Interviewer: The target is the human phosphatase SSU72: MPSSPLRVAVVCSSNQNRSMEAHNILSKRGFSVRSFGTGTHVKLPGPAPDKPNVYDFKTTYDQMYNDLLRKDKELYTQNGILHMLDRNKRIKPRPERFQNCKDLFDLILTCEERVYDQVVEDLNSREQETCQPVHVVNVDIQDNHEEATLGAFLICELCQCIQHTEDMENEIDELLQEFEEKSGRTFLHTVCFY

The starting minibinder is: DRFKDFLRELLEMVQNDAPEDEMLDLVRDFADNIDQSLSESEIERQRKIVKFQIAYIQKPNFKPNLIKLIRIALSQ

Predicted complex (target, then binder):
């Protein structure tokens, strides 16, 4: 791995905030990165906690932007969602579901334990052919704009450290322990195989 | 099949908590004697699996991952 590009996936539930912030920062740092959600639908905050805006994954970020602009420009400007959607559409046209992607990754970062479990379940449900390992790592990141940015920088620092190892397979567990100690965050980790 | 016989022997050793050096000896001996009559793609596949097995044997917390790797390779 150290001599070839690290293939990174970043995954949250809706592929809107946490995974897209990490995607943005990682891609600007030159990483091979894809981003996904594991949810059945895309959910964005609405006018009340029990009234979210719900979209399918086929809906583009631009379509979501125009829909929310029409519904309540002031609310979605104030809460940062229109800005987030405008940033997202410059990265890719629409959210993507992890379960639909067959590309190979070396490292998958998830942002909450439920998403971690869904990714691991999906990978283990596939037909394994090559025994090529993929590392699935979770760090809990709250789904708000400030925490998404902080989590994205933490993920970027971790990816940089992994990329600079001589042998990822032998070094990743010690790196994760160091990151746990420095950050005070718990990192879940397992290996799946393609 | 020599590869599957090797895998079954390694799995038994791992499940019985055999000493690390004995497991490494088995895996390294297999790696040195991979059947060269196999296709190049199969030889490379076996070499990659063995490389990951060596890494996981040396890390006790990776025992579940090692067992998973062996079982996947046996199913193919």
């Amino acid at each position: 791995m150290p001599s070839s590009p690290l293939r990174v996936a970043v995954v949250c539930s809706s592929n809107q905030n946490r995974s897209m912030e990490a995607h943005n920062i990682l891609s600007k740092r030159g990483f091979s990165v894809r981003s996904f959600g594991t949810g059945t639908h895309v959910k964005l905050p609405g006018p009340a906690p029990d009234k979210p805006n719900v979209y399918d994954f086929k809906t583009t970020y631009d379509q979501m932007y125009n829909d929310l602009l029409r519904k309540d420009k002031e609310l979605y400007t104030q809460n940062g969602i229109l800005h987030m959607l405008d940033r997202n559409k410059r990265i890719k046209p629409r959210p993507e579901r992890f379960q639909n992607c067959k590309d190979l990754f070396d490292l998958i970062l998830t942002c909450e334990e439920r998403v971690y479990d869904q990714v691991v379940e999906d990978l283990n449900s596939r037909e394994q052919e090559t025994c090529q390992p993929v590392h699935v790592v979770n760090v809990d990141i709250q789904d708000n704009h400030e925490e998404a940015t902080l989590g994205a920088f933490l993920i970027c620092e971790l990816c940089q450290c992994i990329q600079h190892t001589e042998d990822m397979e032998n070094e990743i567990d010690e790196l994760l322990q160091e990151f746990e100690e420095k950050s005070g965050r718990t990192f879940l980790h397992t290996v799946c195989f393609y | 099949d020599r590869f599957k016989d090797f895998l079954r022997e390694l799995l038994e050793m791992v499940q019985n908590d055999a000493p690390e050096d004995e497991m490494l000896d088995l895996v390294r001996d297999f790696a040195d004697n991979i059947d060269q009559s196999l296709s190049e793609s199969e030889i490379e596949r076996q070499r990659k699996i063995v490389k990951f097995q060596i890494a996981y044997i040396q890390k006790p917390n990776f025992k579940p991952n090692l067992i998973k790797l062996i079982r996947i390779a046996l199913s193919q």

Where do they meet?

Designer: Binder helices 3 and 4 and their connecting loop cover the target's strand residues C131, P133, V191 and F193, flanked by its Q128–T130 loop and an acidic helix bearing E169, D173 and E174. All structures and outcomes here are computed and would need experimental confirmation.

Interviewer: What does the first step, Y56W+K59R, do?

Designer: Binder Y56, in helix 3, hydrogen-bonds to target E169 and contacts F193; loop residue K59 engages target N170 and D173. The pair is predicted to be neutral and is dropped. Tryptophan also reaches target P133 and V191, and arginine E174, without evident benefit.

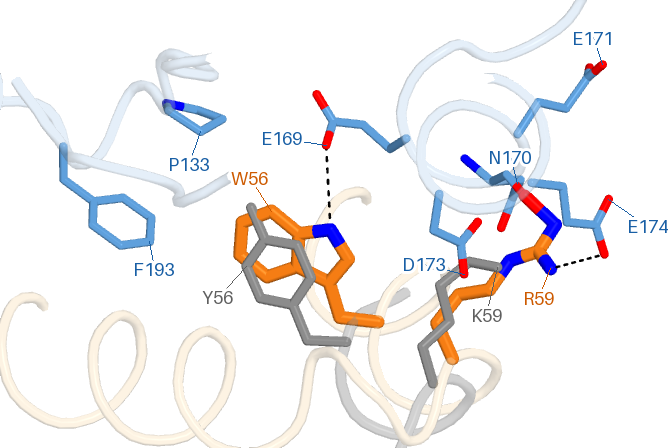
Y56W+K59R near target E169, D173 and F193, with old side chains gray, new ones orange and target residues blue. Only one of the repeated predictions is pictured each time, with dashes for its possible hydrogen bonds; only those that persist from model to model count as bonds in the text.

Interviewer: And K48R+F52L+M62F's mirror in the loop, that is, K48R+F52L+F62M?

Designer: In helix 3, K48 grazes target Q132 and F52 contacts P133 and E169; loop residue F62 meets target D173 and H189. This comes out ahead in the prediction and becomes the working design. R48 hydrogen-bonds to target Q132 and the T130 backbone, a plausible source of the gain. L52 keeps the same partners, while M62 makes only light contact.

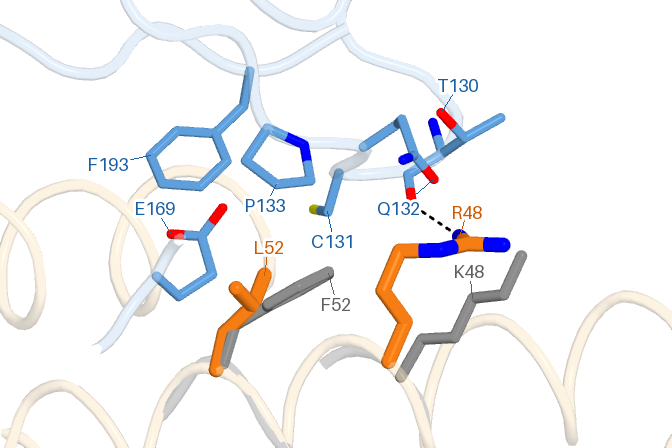
K48R+F52L beside target T130, Q132 and P133.

Interviewer: What about R48Q+Y56V?

Designer: These replace the arginine at target T130 and Q132 and the tyrosine at E169 and F193. The variant is predicted to bind far more weakly and is discarded. It has no reliable bound arrangement, so blaming lost contacts is only an inference.

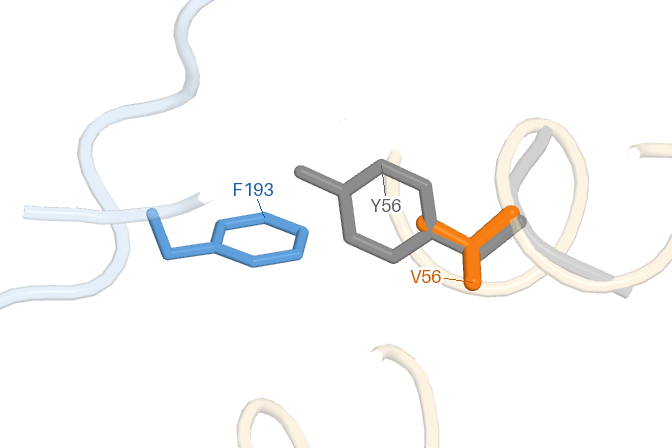
Y56V near target F193, with the old binder laid onto the new pose.

Interviewer: And reverting with R48K+M62F?

Designer: R48 holds target T130 and Q132, while M62 brushes E169, D173 and H189. The reversal is predicted to be harmful, so both stay. Lysine bonds to Q132 but misses the T130 backbone, which may matter, although phenylalanine's return confounds the comparison.

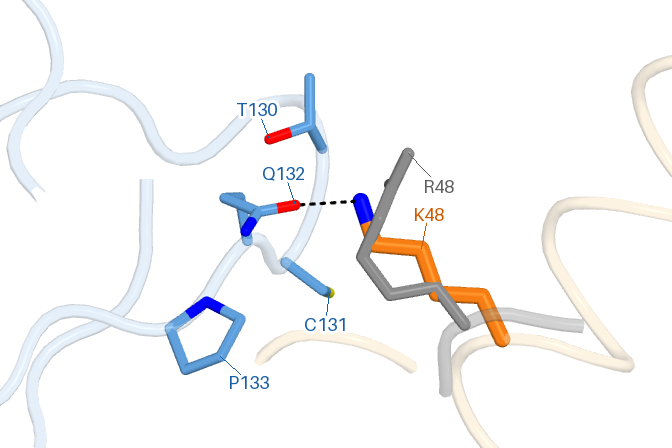
R48K beside target T130 and Q132.

Interviewer: How does F3Y+N65A+R71Q fare?

Designer: N65, in helix 4, rests against target V191; F3 in helix 1 and R71 in helix 4 lack lasting target contacts. The result is predicted to bind better and is kept. Alanine still meets V191, binder M62 settles against target H189, and binder K59 pairs with D173. Alanine's preference for helices may help, but no mutation is isolated.

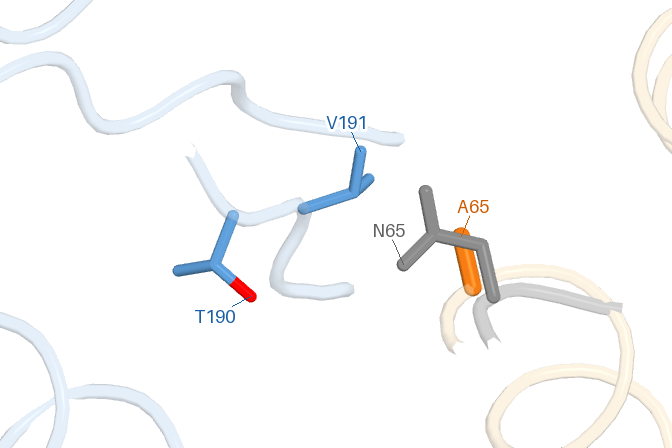
N65A beside target T190 and V191.

Interviewer: What happens with R45K+I49V?

Designer: These helix 3 residues touch target T130 and C131, respectively. The step comes out slightly ahead in the prediction and carries forward. Both contacts persist, and K45 adds a hydrogen bond to the target's E129 backbone, perhaps explaining the edge.

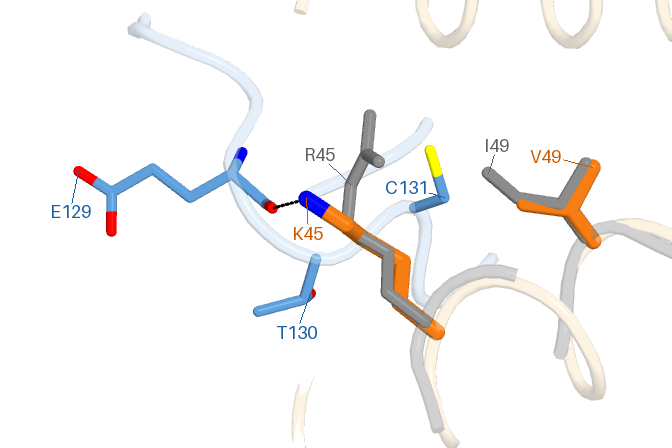
R45K+I49V against target E129, T130 and C131.

Interviewer: And R28E+N61S?

Designer: R28, in helix 2, has no regular target partner; loop residue N61 hydrogen-bonds to target D173. Predicted to be slightly beneficial, the pair joins the working design. Serine keeps that bond and E28 gains no partner, so the contacts don't explain the change.

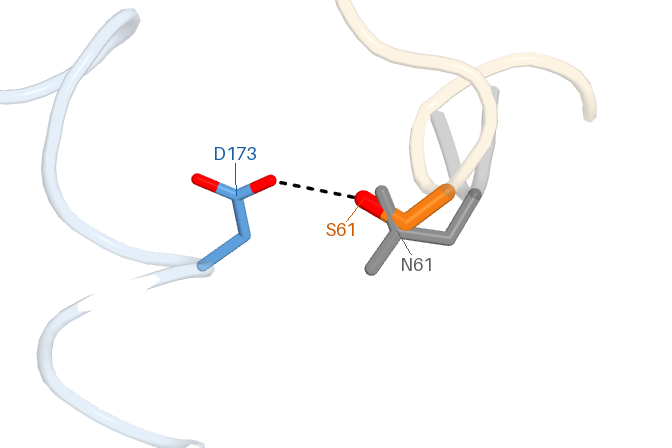
N61S beside target D173.

Interviewer: What of R48T+M62S+I72F?

Designer: R48 bonds to target T130 and Q132, M62 contacts H189, and I72, in helix 4, lies against Q128 and F193. The variant is predicted to bind far worse and is dropped. Phenylalanine adds target C131, but threonine and serine only skim the surface, probably being too short to replace the lost interactions.

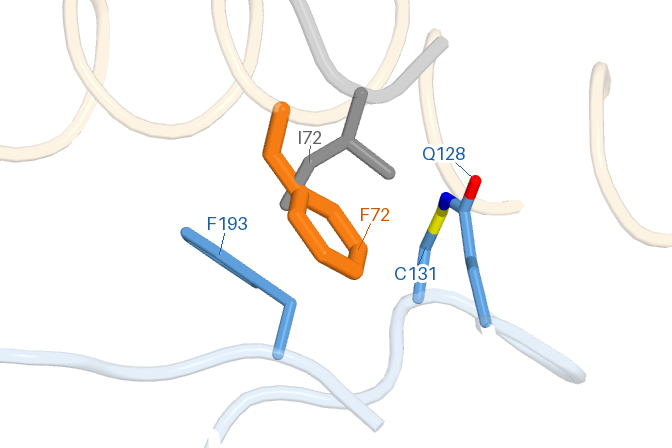
I72F among target Q128, C131 and F193.

Interviewer: How about K45H+Y56V+M62T?

Designer: The outgoing residues meet the target at E129 and T130, at E169 and F193, and at H189, respectively. This comes out far behind in the prediction and is set aside, with no dependable placement to inspect. Both variants containing Y56V behave this way, suggesting that the aromatic ring matters, though neither changes it alone.

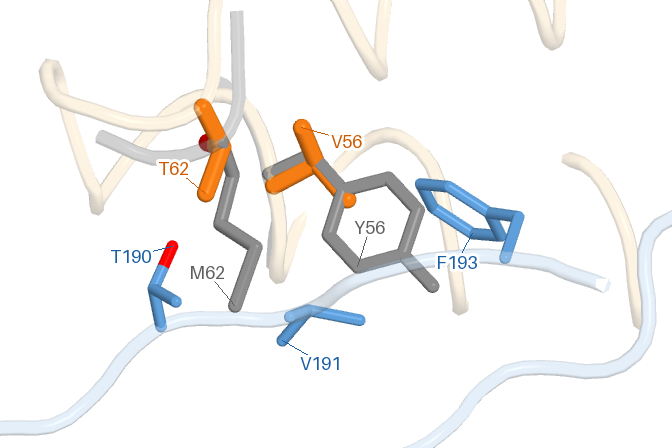
Y56V+M62T near target V191 and F193, with the old binder laid onto the new pose.

Interviewer: And S61Y+A65W?

Designer: S61 bonds to target D173, and A65 touches V191. Enlarging both is predicted to be deleterious, so they stay small. Tyrosine keeps D173 and tryptophan adds target H189 and T190, but binder K45 and Y56 lose their hydrogen bonds. The extra bulk may shift the binder.

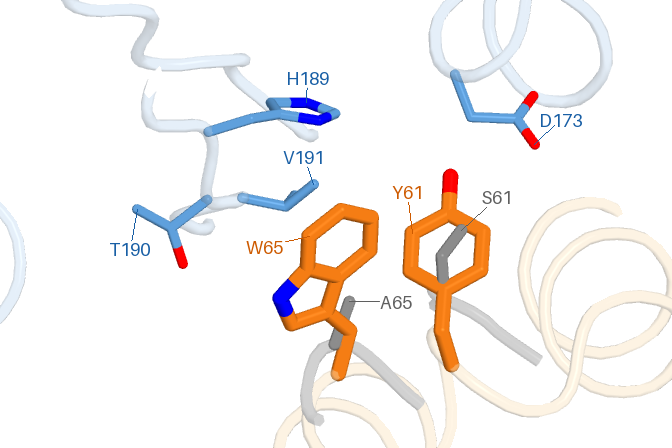
S61Y+A65W near target D173, H189, T190 and V191.

Interviewer: What does R48N+Q58K do?

Designer: R48 bridges target T130 and Q132; Q58, also in helix 3, makes no consistent target contact. The variant is predicted to bind more weakly and isn't kept. Asparagine bonds to the target's C131 backbone instead, and binder K45 loses its bond to E129. The shorter side chain seems a poor substitute.

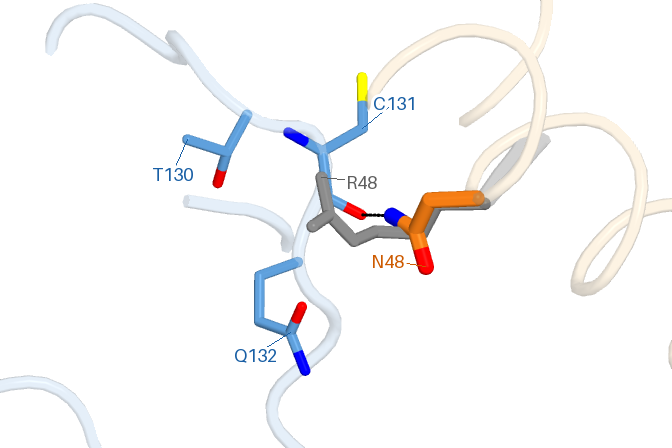
R48N beside target T130, C131 and Q132.

Interviewer: And R48L+L52Y?

Designer: Beforehand, R48 engages target T130 and Q132, and L52 sits against P133 and E169. The pair is predicted to be very harmful and is rejected. Leucine's side chain cannot hydrogen-bond, tyrosine finds no new partner, and binder K59 loses its salt bridges. Lost polarity, added bulk or both could be responsible.

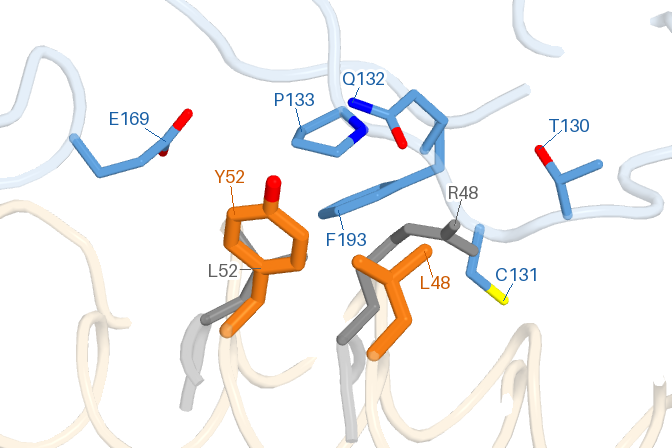
R48L+L52Y near target Q132, P133 and E169.

Interviewer: What about D25A+R48D+M62Y?

Designer: D25, in helix 2, has no stable target contact; R48 holds target T130 and Q132, and M62 touches H189. This comes out behind in the prediction, leaving the working design unchanged. Aspartate loses arginine's contacts, tyrosine moves to target D173 and V191, and binder S61 loses its bond to D173. Either interface mutation could contribute.

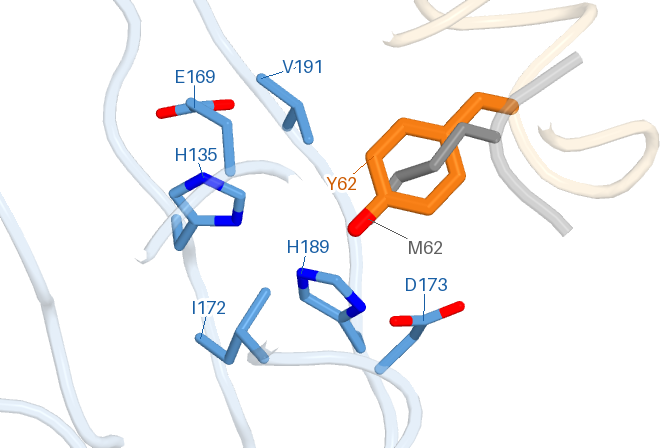
M62Y near target D173, H189 and V191.

Interviewer: And M62L+Q76K?

Designer: M62 meets target H189, and terminal Q76 bonds to the Q128 backbone. The variant is predicted to bind worse and is dropped. Lysine adds salt bridges to target E127 and E129, while leucine makes only glancing contact. Salt bridges at a chain end may be worth less than methionine's flexible fit.

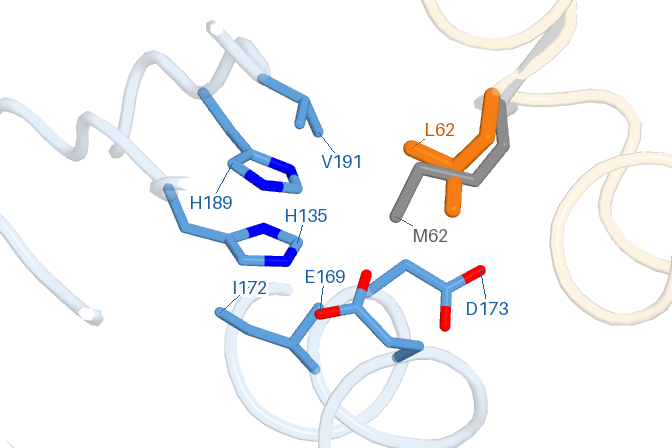
M62L near target E169, H189 and V191.

Interviewer: Which design is best overall?

Designer: The working design after R28E+N61S, predicted to bind far more tightly than the start: DRYKDFLRELLEMVQNDAPEDEMLDLVEDFADNIDQSLSESEIEKQRRVVKLQIAYIQKPSMKPALIKLIQIALSQ

It carries F3Y+R28E+R45K+K48R+I49V+F52L+N61S+F62M+N65A+R71Q, and its interface is modelled with confidence.

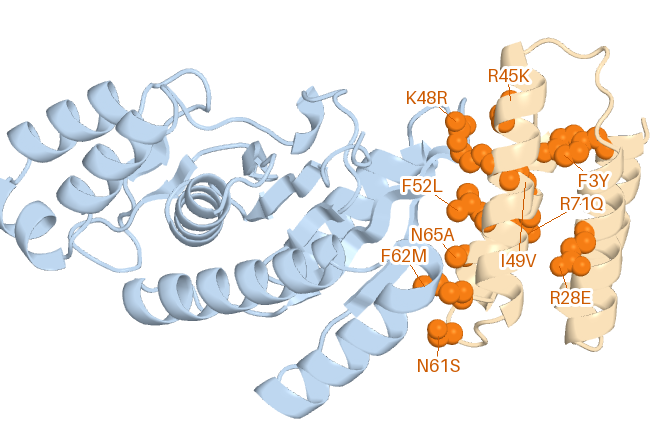
The final complex, with the target pale blue, the binder pale orange and side chains differing from the start as orange spheres.

Interviewer: So what does this target want?

Designer: The predictions favor a hydrophobic center, with binder V49, L52, A65, L69, I72 and an aromatic residue at 56 covering target C131, P133, V191 and F193. Around it, they favor arginine at 48 for target T130 and Q132, lysines at 45 and 68 for backbone hydrogen bonds, a positive residue at 59 and a small polar one at 61 facing the acidic helix, and methionine at 62. They disfavor replacing R48 or M62, shrinking Y56 to valine, and enlarging 61 and 65 together. Since every step combines mutations, each single-position preference remains an inference.